The target was a stress-response A/B barrel domain-containing protein from Pseudomonadota: MIKHLVFLRYASDTGQDVKDAIIRDLGALQGEIDGILAFGHGPNLSPEVPVVHGFLDMFWFDFKEISARDAYLENETHKAIGSRINAAAEGGIAGVFVCDIQV

The starting design was a 76-residue minibinder: NNPNLTGLERRRLETAVDVYENAIGGFTDAITELSRELAASSSREKRAALIKRIARVKRNRTTATADLGETLQALS

In silico complex, binder last:
């Protein structure tokens, strides 16, 4: 199983409506892409502020296997959502941190 | 086409191209939409905020464009 973890540092001018729409559209990928086992999201509740680096939001997908994670990366709907995330993030892609692990 | 790249190194650079191109497209679309909002707004405070946001996204696009250029050079 692959955990795809994404941490977001949104720009201060990014409205909650934009963030909510991104999460809604990501969740809808579960109906479009085979091999997604779970999707979740939430605020970063860590009190360790100096090591949060402003990454206050996150989401994750659990994929059955690497091939499902790769299909997600190539999916055009996902790429369009990714473009919207990059435009909303502080510093562009510098406000997006991605970590994939096998469990 | 750089003949000194391993298959893994080439795949990583090609993935980086995809990431940068997707980001640049998103910044360009955002600038277009924000510029449309600016043209339609009469609020001084809203206009000032839109101008600042457009400038930020333009800087982010400039950075991603430079990174894309470096990545393409490494592939060539």
């Amino acid at each position: 199983m692959i955990k795809h973890l994404v941490f977001l540092r949104y720009a201060s001018d990014t409205g909650q409506d934009v963030k909510d729409a991104i999460i809604r559209d990501l969740g809808a990928l579960q109906g479009e892409i085979d091999g997604i086992l779970a999707f979740g999201h939430g605020p970063n509740l860590s009190p360790e502020v100096p090591v949060v680096h402003g990454f206050l939001d996150m989401f994750w997908f659990d994929f059955k296997e690497i091939s499902a994670r790769d299909a997600y990366l190539e999916n055009e709907t996902h790429k369009a959502i990714g473009s919207r995330i990059n435009a909303a993030a502080e510093g562009g892609i510098a406000g997006v941190f991605v970590c994939d692990i096998q469990v | 086409n750089n003949p000194n790249l391993t298959g893994l190194e080439r795949r990583r650079l090609e993935t980086a191209v995809d990431v940068y191109e997707n980001a640049i497209g998103g910044f360009t679309d955002a600038i277009t939409e924000l510029s449309r909002e600016l043209a339609a707004s009469s609020s001084r405070e809203k206009r000032a905020a839109l101008i600042k946001r457009i400038a930020r996204v333009k800087r982010n696009r400039t950075t991603a464009t430079a990174d894309l250029g470096e990545t393409l050079q490494a592939l060539s």

The site combined a helical stretch of the target, including Lys79, Ser83, Asn86 and Ala87, with nearby Ile93 and loops carrying Asp13, Gly91 and Gly92. The binder's first helix lay against the helical stretch, while its second faced the loops. All structures and effects on binding described here were computed, and none was measured. Each mutant was made from the baseline, meaning the best design so far, and compared with it.

The first mutant carried G26S, at a first-helix glycine that only grazed the target's Ser83 and Ala87. It was predicted to bind worse, and the starting design remained the baseline. The model could not place this mutant reliably, so there were no new contacts to explain the result.

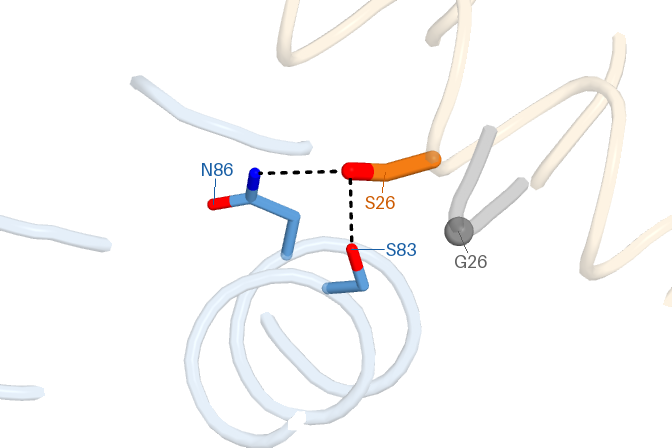
G26S is shown beside target Ser83 and Asn86, with the old residue in gray, the new side chain in orange and target residues in blue. Only one of the repeated predictions is pictured each time, with dashes for its possible hydrogen bonds; the text counts only contacts that most of the models share.

G26S was then paired with D67Q, at a second-helix aspartate with no lasting target contact. By the model, this mutant was less likely to bind. Ser26 hydrogen-bonded to target Ser83 and Asn86, but the binder's Asn22 lost its packing and hydrogen bond with target Lys79. The new bonds may have come at the expense of those one helical turn away.

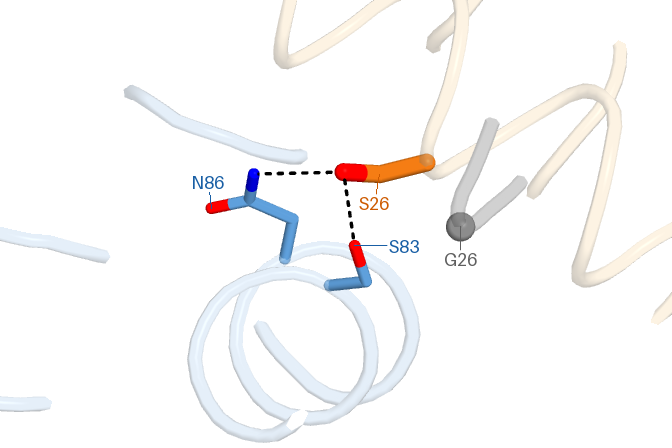
G26S is shown with target Ser83 and Asn86.

The next mutant combined N22W and R53P. Asn22 had packed against target Lys79 and hydrogen-bonded to its backbone and to Ser83, while Arg53, in the second helix, had formed a salt bridge with target Asp13. The pair was predicted to bind better and became the baseline. Trp22 retained bonds to both partners and lay against target Lys79, Gly82 and Asn86, while Pro53 touched Asp13 without a salt bridge. A glycine leaves room on a helix surface, which the broad indole ring plausibly filled, although neither mutation was tested alone.

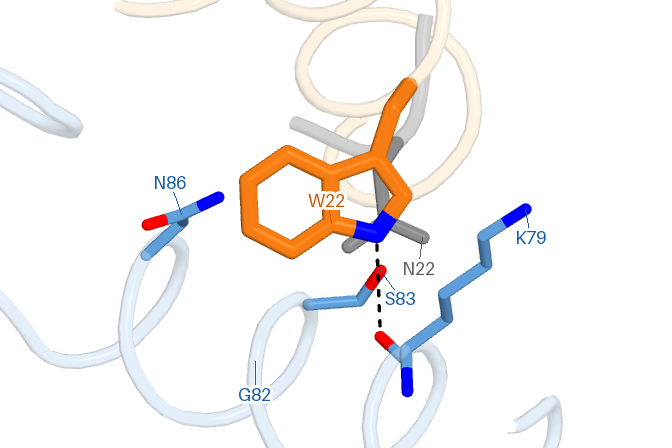
N22W is shown with target Lys79, Gly82, Ser83 and Asn86.

W22E replaced that tryptophan along the target helix, and Q73A changed a second-helix residue with no steady contact. The model made this mutant less likely to bind. Glu22 kept only the packing against target Lys79, suggesting that a possible attraction to the lysine could not make up for the ring's surface and hydrogen bonds.

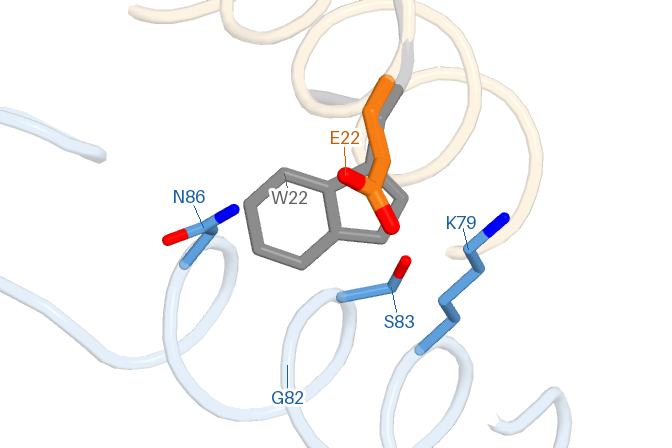
W22E is shown with target Lys79, Gly82, Ser83 and Asn86.

Y20F and R56Q altered one residue in each binder helix. Tyr20 had rested on target Ile93. Arg56 had touched target Ala11, formed a salt bridge with Asp13 and hydrogen-bonded to the backbones of Ala87 and Ala89. Predicted binding was far worse, and no dependable arrangement of the complex emerged. Glutamine lacks arginine's charge and reach, a likely cause, though removal of the tyrosine hydroxyl may also have mattered.

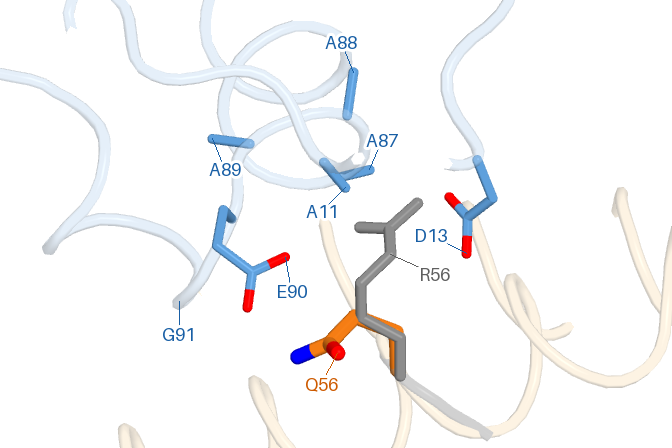
R56Q, laid onto the earlier design's pose, is shown with target Ala11, Asp13, Ala87, Ala88, Ala89, Glu90 and Gly91.

N60D changed a second-helix asparagine that sat against target Gly91 and Gly92. This mutant was predicted to bind worse. Asp60 kept both contacts and even added a hydrogen bond to the Gly92 backbone, so the contacts alone did not explain the loss. One possibility was that partly shielding a charged group from water cost more than the bond repaid.

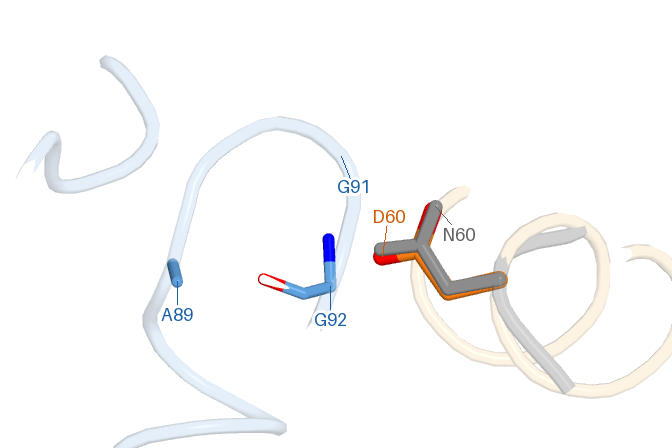
N60D is shown with target Ala89, Gly91 and Gly92.

G26S was next combined with P53Q. In this baseline, Gly26 had only brushed target Ser83, and Pro53 had leaned on target Asp13. The mutant was more likely to bind, by the model, and both mutations were carried forward. Ser26 packed against and hydrogen-bonded to target Ser83 and Asn86, while Gln53 maintained the Asp13 contact. Since serine had been unfavorable in the starting design, it may have needed Trp22 beside it. Alternatively, the gain may have come from removing proline, which tends to disrupt helices.

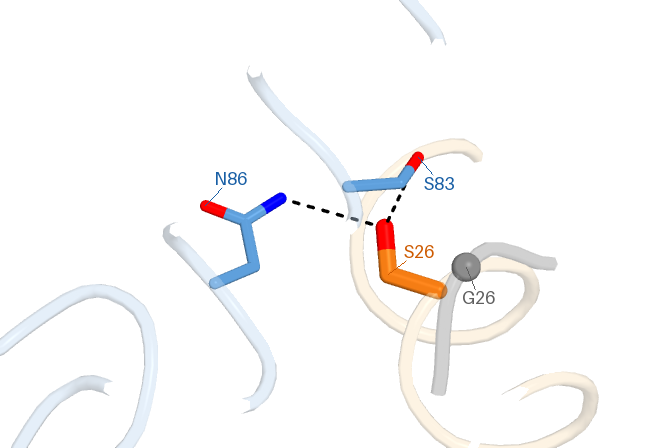
G26S is shown next to target Ser83 and Asn86.

V57Q replaced a second-helix valine that scarcely reached target Ala87. It was predicted to bind better and joined the baseline. Gln57 packed against Ala87 and hydrogen-bonded to its backbone. This gain belonged to a single mutation, probably because the longer side chain brought an amide within reach of a backbone group that valine could not satisfy.

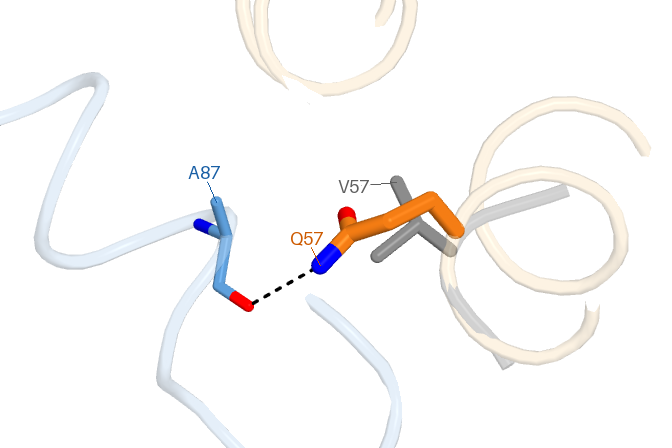
V57Q is shown with target Ala87.

N60E returned to the asparagine lying against target Gly91 and Gly92. By the model, binding became less likely. Glu60 still touched both glycines, but the binder's Trp22 lost its packing against target Asn86. Two acids of different lengths had now fared worse, suggesting that negative charge suited this loop poorly.

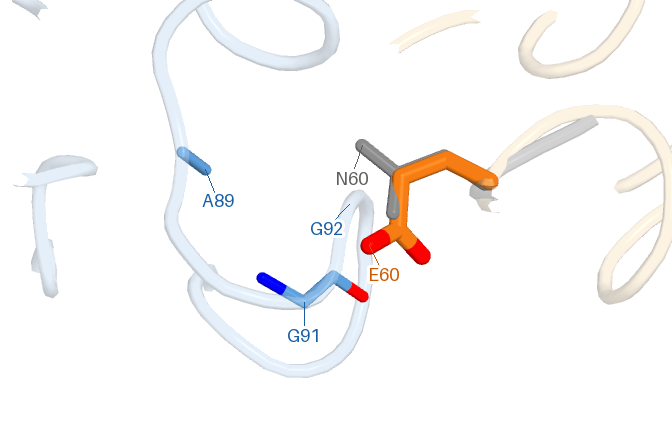
N60E is shown with target Ala89, Gly91 and Gly92.

A23E and S26T came together in the first helix. Ala23 had lightly touched target Asn86 and Ile93, while Ser26 had hydrogen-bonded to target Ser83 and Asn86. The mutant was predicted to bind far worse. Glu23 gained a bond to the Ile93 backbone, but Thr26 packed without serine's hydrogen bonds. The binder's Tyr20, Trp22 and Phe27 each lost a contact too, so the larger side chains may have nudged the helix out of position.

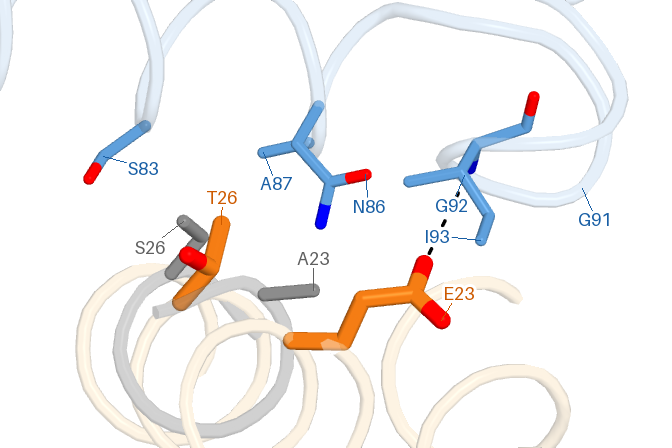
S26T and A23E are shown with target Ser83, Asn86, Ala87, Gly91, Gly92 and Ile93.

Q53G and Q57Y replaced the glutamines that met target Asp13 and Ala87, respectively. This mutant was far less likely to bind, by the model. Tyr57 preserved the Ala87 interactions, but Gly53 made no steady contact, and the first helix lost some packing against target Asn86 and Ala87. Glycine might have loosened the second helix, or the bulky tyrosine might have shifted the fit.

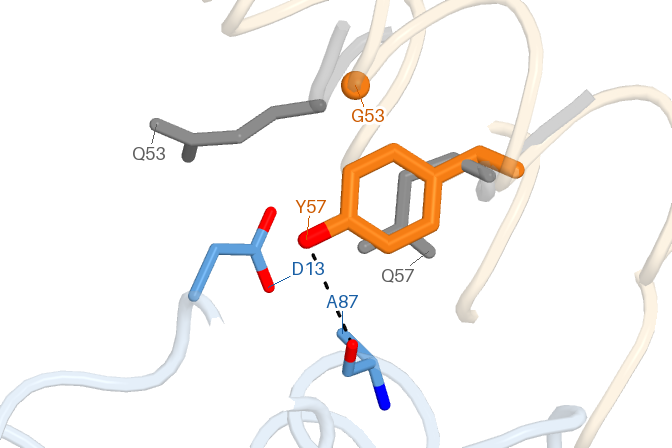
Q57Y and Q53G are shown with target Asp13 and Ala87.

S26V exchanged the serine bonded to target Ser83 and Asn86 for a branched, nonpolar residue. It was predicted to bind far worse, and the model found no convincing placement. Valine's side chain cannot hydrogen-bond, and it shares its branching with threonine, so both results were consistent with a cramped, polar spot.

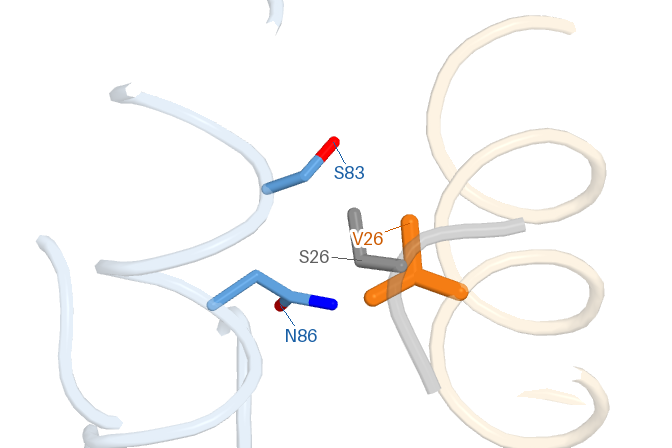
S26V is shown with target Ser83 and Asn86.

V19L and A30Y enlarged first-helix residues that had just skimmed target Ile93 and Ala87, respectively. The model rated the pair far less likely to bind. Leu19 had no lasting contact, and although Tyr30 settled against Ala87, the binder's Trp22 lost its hydrogen bonds to target Lys79 and Ser83. Extra bulk at the edges may have disturbed the center of the interface.

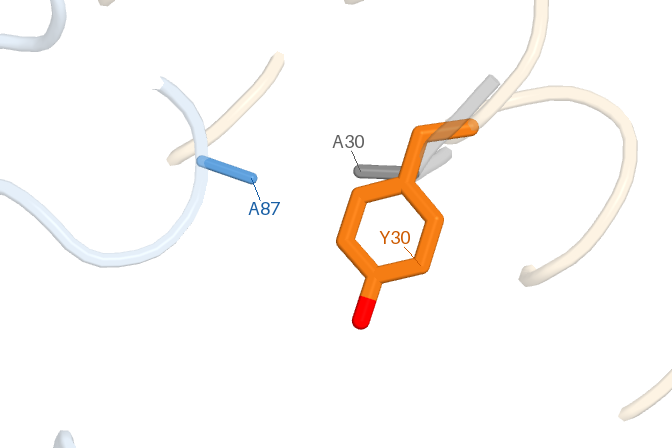
A30Y is shown with target Ala87.

F27S was paired with Q53R. Phe27 had nestled against target Asn86, Ala87 and Gly92, and Gln53 against target Asp13. Predicted binding was far worse. Ser27 hardly reached Asn86, and Arg53 only grazed Asp13 without recovering its original salt bridge. Losing the ring that spanned the target's helix and loop seemed the likelier cause, though the pairing left this uncertain.

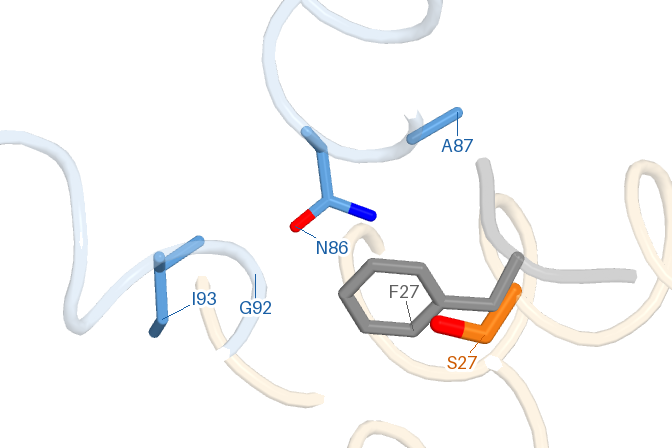
F27S is shown with target Asn86, Ala87, Gly92 and Ile93.

Another mutant combined A16N and W22E. Ala16 had made no steady contact, whereas Trp22 had covered target Gly82 and Asn86 and bonded to Lys79 and Ser83. It was less likely to bind, by the model. Asn16 found no partner, and Glu22 only brushed Lys79 and Asn86, again pointing to the value of the indole.

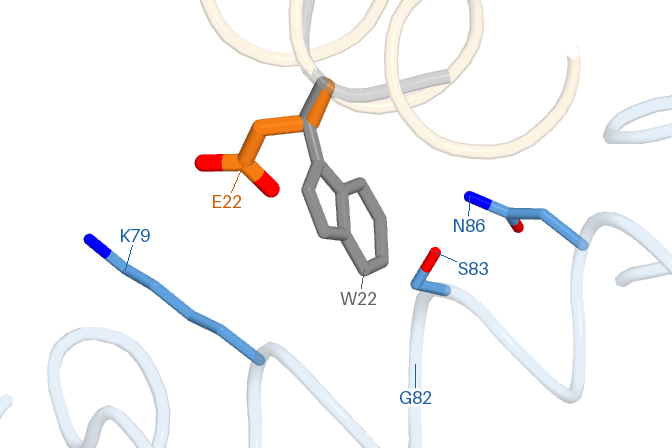
W22E is shown beside target Lys79, Gly82, Ser83 and Asn86.

R56Q and N60T changed two loop-facing residues. Arg56 had engaged target Ala11, Asp13 and Ala87, and Asn60 had touched target Gly91 and Gly92. The mutant was predicted to bind far worse and could not be positioned with confidence. Both mutants containing R56Q had now suffered badly, implicating the arginine's salt bridge and backbone bonding without isolating them.

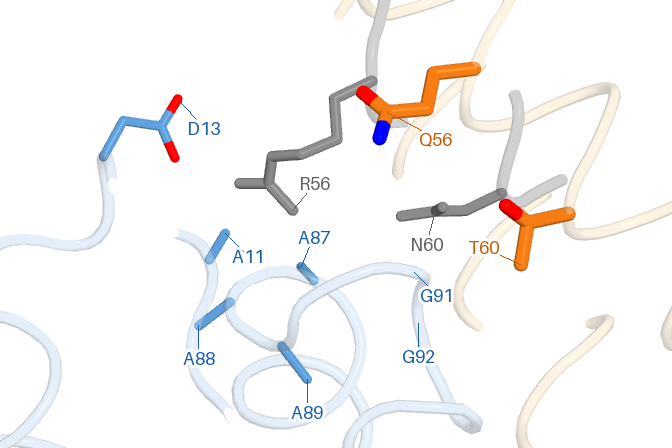
R56Q and N60T are shown with target Ala11, Asp13, Ala87, Ala88, Ala89, Gly91 and Gly92.

Y20E and Q53Y replaced the tyrosine on target Ile93 and the glutamine on target Asp13. By the model, binding was far less likely. Tyr53 added a hydrogen bond to the Asp13 backbone, but Glu20 made no steady contact. A carboxylate is a poor partner for isoleucine, so lost hydrophobic packing may have outweighed the new bond.

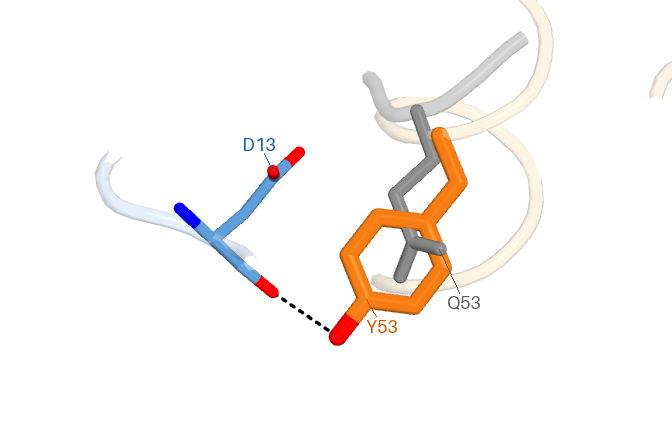
Q53Y is shown with target Asp13.

F27T altered only the phenylalanine that lay across target Asn86, Ala87 and Gly92. It was predicted to bind far worse. Thr27 made just a glancing contact with Asn86, and the binder's Trp22 and Ser26 both lost hydrogen bonds. The ring therefore appeared to help position its neighbors as well as supplying its own packing.

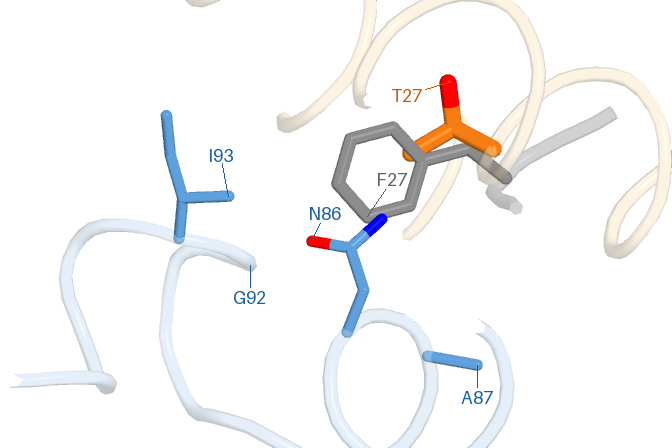
F27T is shown with target Asn86, Ala87, Gly92 and Ile93.

The best design overall was the baseline established by V57Q: NNPNLTGLERRRLETAVDVYEWAIGSFTDAITELSRELAASSSREKRAALIKQIARQKRNRTTATADLGETLQALS

It differed from the start by N22W, G26S, R53Q and V57Q, and was predicted to bind far better, with a confidently modelled interface.

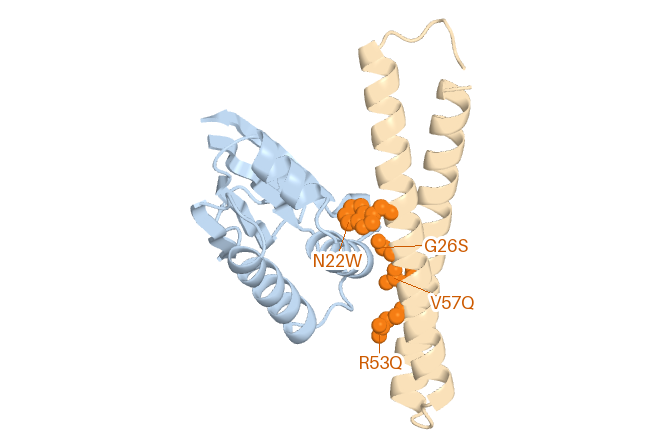
The whole final complex is shown with the target in pale blue, the binder in pale orange and side chains that differ from the start as orange spheres.

On the binder's first helix, the predictions favored aromatic side chains: Tyr20 against target Ile93, Trp22 over Gly82 and Asn86, and Phe27 across Asn86, Ala87 and Gly92. The evidence was most direct for Phe27. Among these rings, a small, polar Ser26 bonded to target Ser83 and Asn86, though it was favored only alongside Trp22 and Gln53.

On the second helix, the predictions favored a positive Arg56 and a neutral Gln53 at target Asp13, the Gln57 amide at the backbone of target Ala87, and an uncharged Asn60 against the glycine loop. They argued against acids at binder positions 20, 22 and 60, branched residues at 26, small residues at 27 and losing the arginine at 56. Added bulk that gained a contact while disturbing existing ones was also disfavored.